Designing a minibinder against acireductone dioxygenase

The target, acireductone dioxygenase from Yarrowia lipolytica: MKFYYHDNDSSVDQCAPHDSGEPVTAEQLEKIGVLAFHYPDVEDVNRLAKERKYTNRDEVTITPEAMGGQENYEKKLKVFYEEHLHEDEEIRYILDGEGYFDVRDKDDRWIRAQLNAGDLLILPSGIYHRFTLSEKNYVHTMRLFQAEPKWVALPRPVDNNPYRQEYVKAISA

The starting binder, 81 residues long: MKVKMTKEEVEELAKEFVAELSLDELVDREERMRVFERVRRRLRRIFGDLGSEDDEEFVEQIERLAGRVFKYILKRRGLYA

Co-folded model of the target and the binder:
Amino acid sequence: MKFYYHDNDSSVDQCAPHDSGEPVTAEQLEKIGVLAFHYPDVEDVNRLAKERKYTNRDEVTITPEAMGGQENYEKKLKVFYEEHLHEDEEIRYILDGEGYFDVRDKDDRWIRAQLNAGDLLILPSGIYHRFTLSEKNYVHTMRLFQAEPKWVALPRPVDNNPYRQEYVKAISA
Amino acid sequence: MKVKMTKEEVEELAKEFVAELSLDELVDREERMRVFERVRRRLRRIFGDLGSEDDEEFVEQIERLAGRVFKYILKRRGLYA
């Protein structure tokens, strides 16, 4: 698991590393409410799920073939990469392959989280974020959910949303 | 008494929407938001006897259910990561 500031080079494909060379620590992520774990053993994920009351889960595999071919894959990646927030936590555990989760920090800078097998990321309710695959074009992800999620992705801007406002307040301490 | 649908009812309603939609209508952000509004409107018609637009609890229940239906619409088209 690796964290760094995004280079913001919009002329380069979204699935490229976009590593600015400026590293970010797990402690910096924790200050903006983002939690990161490395669990090679799924039993650790099961224990975390019990503690945090993630009562439901499913799995998804994302490849060009699974998405209905290269053209459809590219269209769907575009949707995943739209900046948004949820009114629930987002919990993802990488079973195999590689994915990028981008999150906004307090200065509205993009931090890219590179996740590989065994990596688990928890995004807080109200954080602006986006997702894409890497140039490997493959990820197998376990998704975890609380009992009554709202399911809705709210595209930015949505700054008047109560969950967004509560998030901003919580990290401003 | 509450706005509720079974998992089967949610999935069946999602299938009805998916049958009328192209992938491009869900890929385009503005079209996708219009689809969500259509889901919301359909649910208000189904459950209209249980509350009104002035009832904050009713509105919230409709939003939650609309989100569940919309999730299945996206999932059926591979747009839920």

The site spanned a target helix carrying K75, K76, V79 and F80, strands carrying D58, R143 and F145, and a loop running from E148 to P157. The binder's second helix lay against the target helix, its third reached target E82, V152 and P155, and its fourth rested on target K150 and W151. The binder's tail, L79 to A81, ended beside target F80 and F131. All structures and binding effects described here were predicted by computation, not measured.

1. The first replacement was A81I. The binder's terminal alanine had touched target F80 and F131 and made a backbone hydrogen bond to target R92. Predicted binding was reduced. Isoleucine kept those contacts and added target I62, but the salt bridge from binder K75 to target D58 disappeared. Fitting a larger side chain may have disturbed neighbouring interactions.

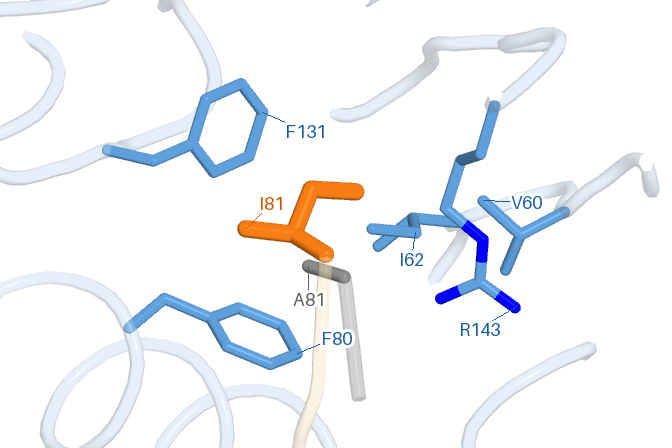
A81I, with the old side chain in gray, the new one in orange, and target V60, I62, F80, F131 and R143 in blue. Dashes in these pictures mark polar contacts in a single prediction; some don't hold up in repeat predictions, and the text doesn't count them.

2. V27Q/R29Y changed a valine that lay against target K75 and V79, and an arginine that touched target P155 and hydrogen-bonded to the backbone of target R156. The pair came out far behind in the prediction. The binder could no longer be placed reliably, and this trial alone could not show which replacement was responsible.

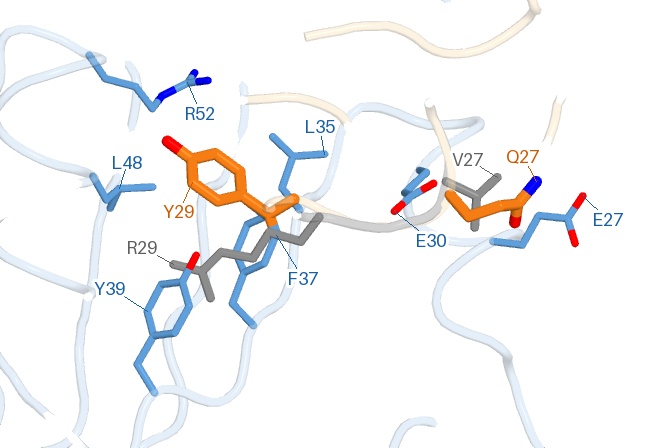
V27Q/R29Y, with the earlier binder overlaid on the new pose and target residues including L35, F37 and Y39.

3. E31K reversed a charge on the binder's third helix, at a position with no lasting target contact. Predicted binding was essentially unchanged, and the starting design was retained. Lysine found no steady partner either, which probably explains why the charge mattered so little.

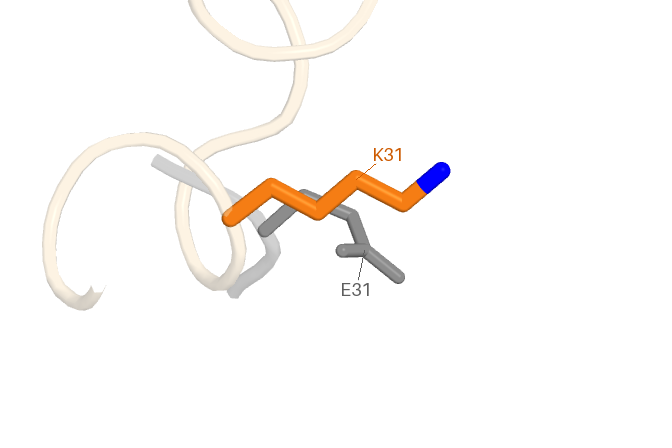
E31K, with no target residue near enough to show.

4. R76A shortened an arginine on the binder's fourth helix that had no regular partner on the target. The variant came out about level in the prediction and was not kept. Alanine also stayed clear of the target, suggesting that this side chain contributed little to the interface.

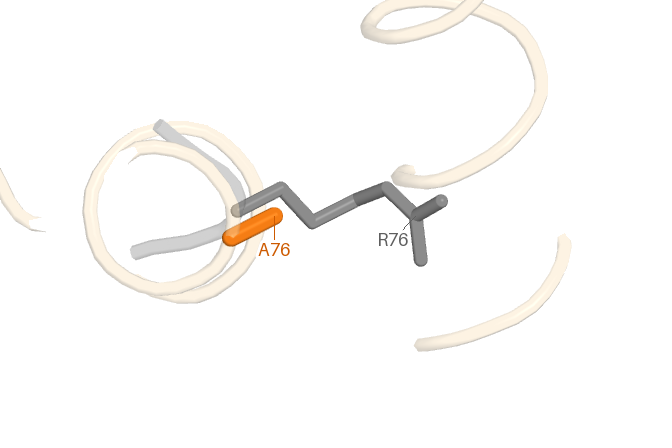
R76A, with no target residue within drawing distance.

5. V27Q was next tried alone, replacing the valine beside target K75 and V79. Predicted binding was greatly reduced. Again no reliable pose emerged, so this replacement was enough to cause a loss like that in trial 2. Glutamine's polar amide was probably a poor match for a surface formed by valine and the hydrocarbon stem of lysine.

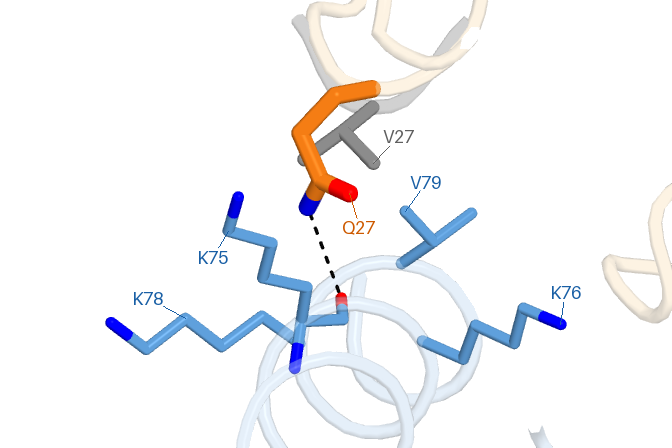
V27Q beside target K75, K76, K78 and V79.

6. V27I/R64K enlarged the same valine and exchanged an arginine that lay against the similarly charged target K150. Predicted binding stayed about the same, and neither replacement was carried forward. Isoleucine touched target K75, K76 and V79, while lysine only grazed target K150. Set beside V27Q, this suggested that binder position 27 could accept extra bulk if it stayed hydrophobic.

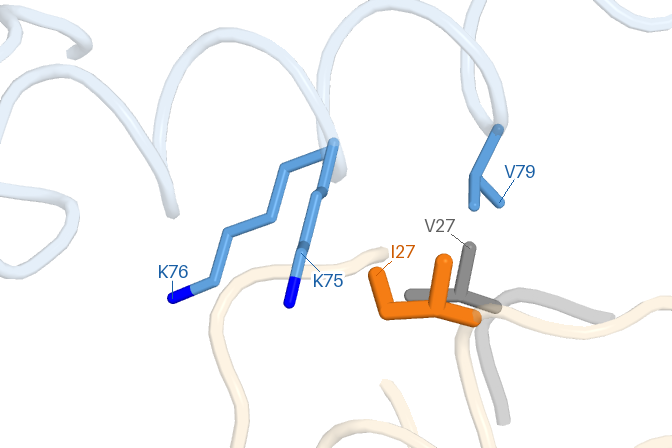
V27I beside target K75, K76 and V79.

7. R64Q/A81D replaced the arginine next to target K150 and the alanine next to target F80 and F131. The design fell far behind in the prediction. With no trustworthy pose, its contacts could not be read. Placing a charged aspartate among aromatic rings was a plausible cost, although neither replacement was tested alone.

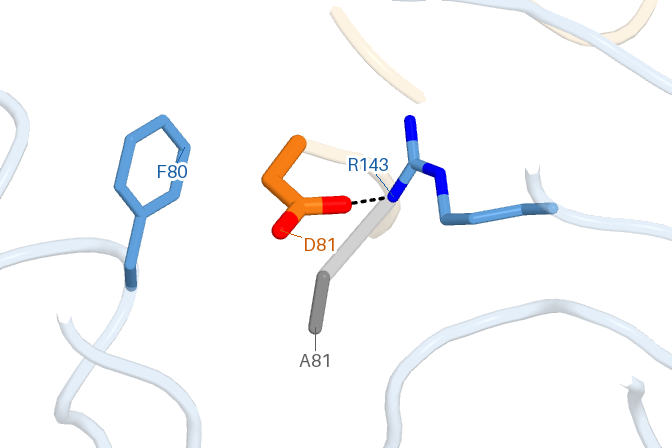
A81D near target F80 and R143, with the earlier binder overlaid on the new pose.

8. L26I/G78L altered two lightly engaged binder residues: the leucine had brushed target V79, and the glycine target M67, K76 and F80. Predicted binding was sharply reduced, and the binder's placement became uncertain. Glycine can adopt backbone angles that leucine disfavors, so the turn into the tail may have suffered, but L26I could also have contributed.

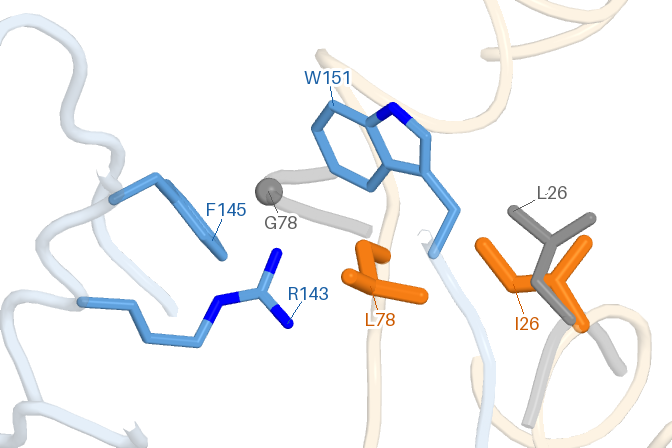
L26I/G78L, with the earlier binder overlaid on the new pose and target R143, F145 and W151.

9. G67K/R77L replaced a glycine that skimmed target K150, W151 and V152, and an arginine whose backbone hydrogen-bonded to target K76. This pair came out behind in the prediction. Leucine preserved the backbone bond. The new lysine lay against target W151, while binder K71 moved from that ring to target V152, hinting that the added bulk displaced an existing contact.

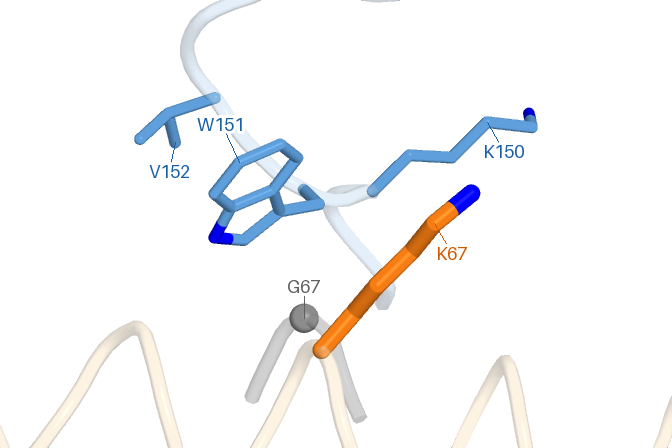
G67K beside target K150, W151 and V152.

10. I46E put a negative charge on the binder's third helix, where isoleucine had made no sustained target contact. Predicted binding was slightly improved, making this the best design so far. Glutamate made no sustained contact either, so the interface did not explain the small gain.

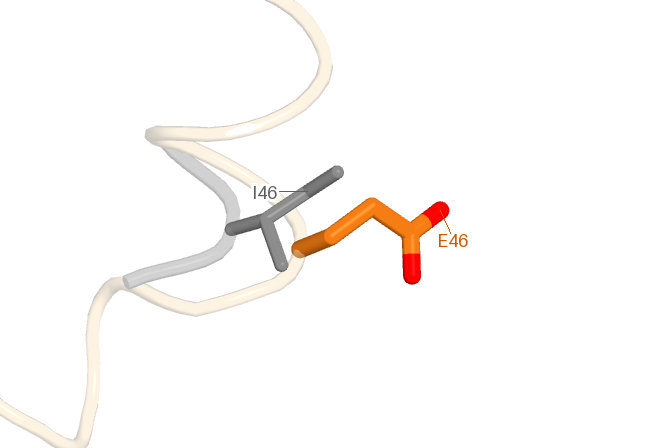
I46E, with no target residue close enough to appear.

11. K71F/A81I was added to the I46E design. The lysine had rested on target W151, and the alanine on target F80 and F131. The result came out slightly ahead in the prediction, and both replacements were kept. Phenylalanine touched target F145 as well as W151, while isoleucine retained alanine's contacts. Since A81I alone had fallen behind on the starting design, the new aromatic packing was the likelier source of the gain.

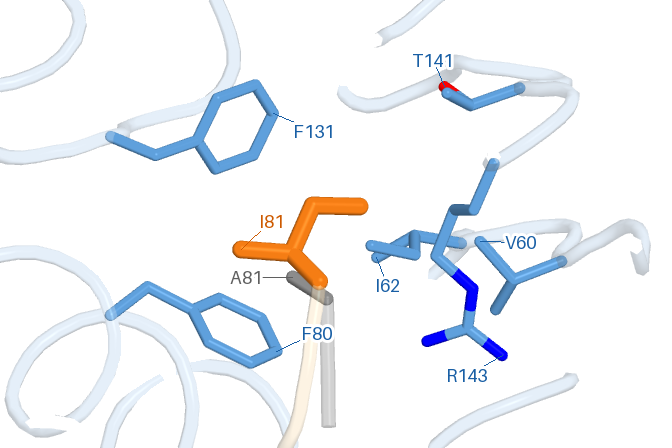
A81I among target V60, I62, F80, F131, T141 and R143.

12. G48P/R77F changed a binder loop glycine with no stable target contact and the arginine whose backbone bonded to target K76. Predicted binding was improved, and both joined the best design so far. Proline made no stable contact, and phenylalanine kept the backbone bond. The tail rearranged: binder Y80 gained target I62, while binder I81 gained target V79 and lost R92 and F131. A stiffer loop or a better seated tail might have helped, but the two replacements could not be credited separately.

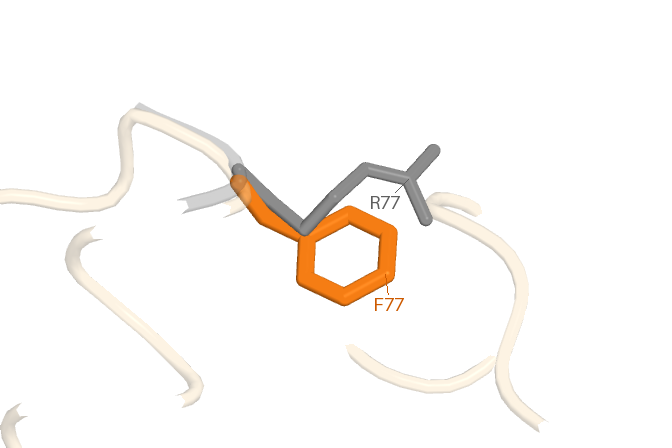
R77F, with no target residue near enough to draw.

13. F36Y/R76E added a hydroxyl to the ring touching target V152 and reversed the charge at uncommitted binder position 76. Predicted binding was roughly unchanged, so the pair was left out. Tyrosine still touched target V152 and glutamate found no steady partner, suggesting that both positions kept their previous roles.

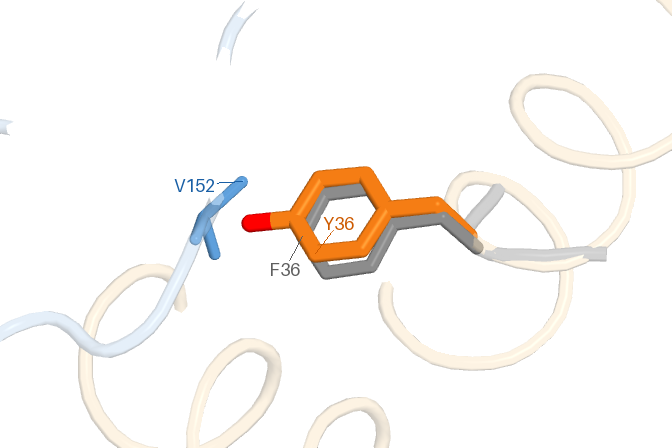
F36Y beside target V152.

14. F36Y/R64D paired the same ring replacement near target V152 with a change to the arginine that touched target K150 and, by now, hydrogen-bonded to the backbone of target E148. The variant came out behind in the prediction. Both new residues made only glancing contact, and binder F71 lost target R143 and F145. F36Y had been tolerated in trial 13, making R64D the likelier cause. Despite a charge complementary to target K150, aspartate may have been too short to stand in for arginine.

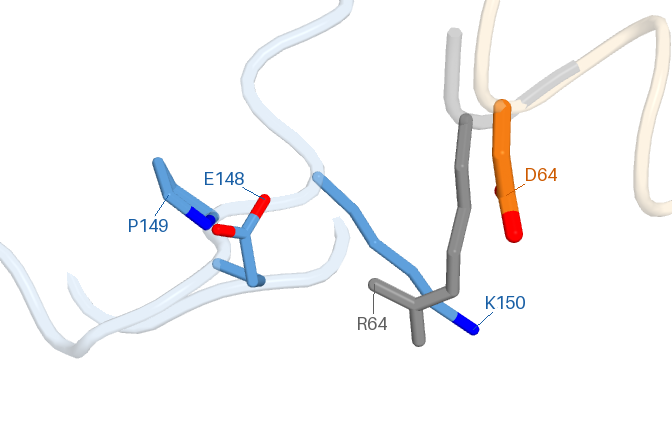
R64D beside target E148, P149 and K150.

15. M33L/G67D replaced a methionine with no persistent target contact and the glycine skimming target K150 to V152. Predicted binding was reduced. Leucine reached target P155, and aspartate hydrogen-bonded to the backbone of target W151 and V152. However, binder V27 lost target K75, and binder F71 lost target F145. Those losses, or the cost of stripping water from aspartate, may have outweighed the new bonds.

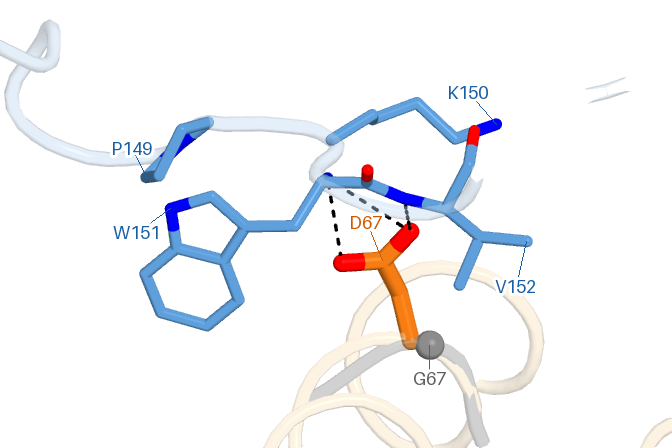
G67D beside target P149, K150, W151 and V152.

16. R32E/E60R reversed two binder charges. The arginine had formed a salt bridge with target E82, while the glutamate had only brushed target K150. The design came out far behind in the prediction. Its pose shifted, with binder E32 pairing with target K76 and binder R60 with target E87. Binder D24 lost its salt bridge to target K75, and binder V27 left target V79. The new charge pairs apparently could not compensate for the arrangement they displaced.

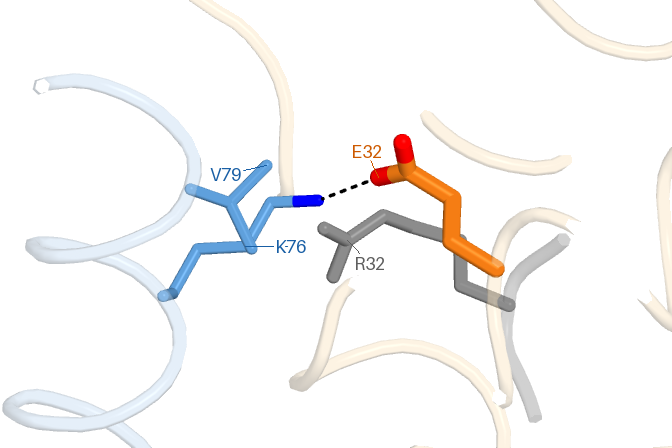
R32E near target K76 and V79, with the earlier binder overlaid on the new pose.

17. F77R/I81F restored arginine where the binder's backbone bonded to target K76, and enlarged the terminal residue touching target V79 and F80. Predicted binding was reduced. The backbone bond survived, and binder F81 reached a broad pocket including target V60, I62, F101 and F131. Meanwhile, binder Y80 lost target V60 and binder F71 lost target R143. Filling the pocket may have displaced useful packing, or giving up binder F77 may have been the cost.

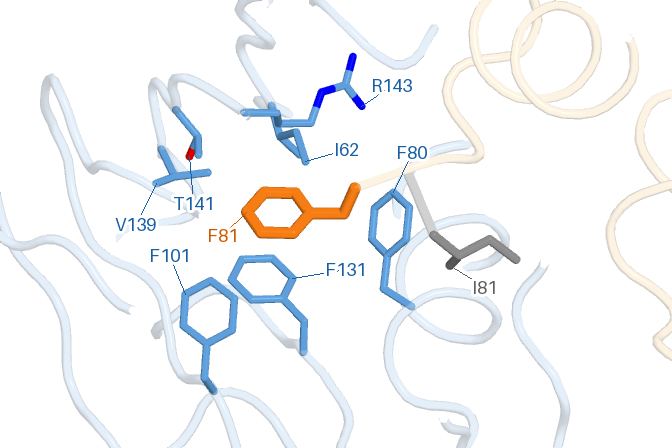
I81F among target residues including I62, F80, F101 and F131, with the earlier binder overlaid on the new pose.

18. D24E/I81H lengthened the aspartate paired with target K75 and replaced the isoleucine beside target V79 and F80. This variant came out behind in the prediction. Glutamate kept the salt bridge, and histidine touched target F80 and F131, with a backbone bond to target R92. Binder Y80 lost target V60 and I62, so, as in trial 17, a ring at the terminus may have unseated its neighbour, though D24E could not be excluded.

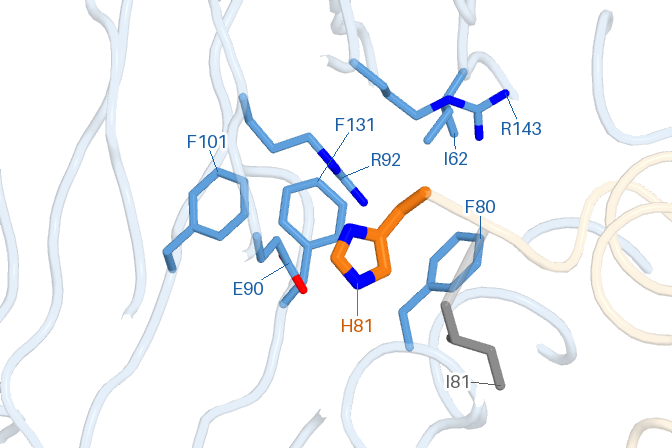
I81H among target residues including F80, R92 and F131, with the earlier binder overlaid on the new pose.

The best design overall came from trial 12 and carried I46E/G48P/K71F/R77F/A81I. It came out far ahead of the start in the prediction, with a confidently modelled interface.

The final binder: MKVKMTKEEVEELAKEFVAELSLDELVDREERMRVFERVRRRLRREFPDLGSEDDEEFVEQIERLAGRVFFYILKRFGLYI

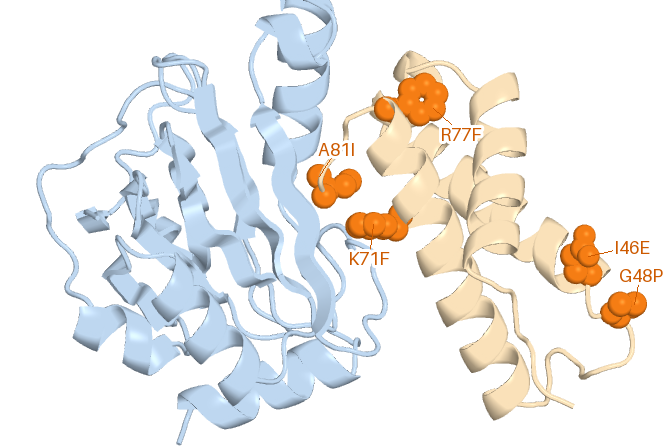
The final complex, with the target in pale blue, the binder in pale orange and side chains that differ from the start as orange spheres.

Against this target, the predictions favored hydrophobic packing flanked by salt bridges. On the target helix, that meant nonpolar side chains at binder positions 23, 27 and 79, with valine or isoleucine at 27. They also favored a design with aromatic binder F71 against target R143, F145 and W151, binder Y80 against target V60, I62, M67 and F80, and a ring at binder position 36 beside target V152. Isoleucine suited binder position 81 only in combination. Binder P48 and F77 were favored as a pair, and E46 slightly, without a clear explanation in their own contacts.

Around this packing, binder D24, R32 and K75 paired with target K75, E82 and D58, respectively. Long basic side chains at binder positions 29, 64 and 68 lay along the target loop.

The predictions argued most directly against glutamine at binder position 27. Paired replacements, whose effects were less certain, also cautioned against acidic residues at binder positions 32, 64 and 81, rings at 81, and larger residues in place of G67 or G78. Extra contacts at one position repeatedly failed to improve predicted binding when established contacts were lost elsewhere.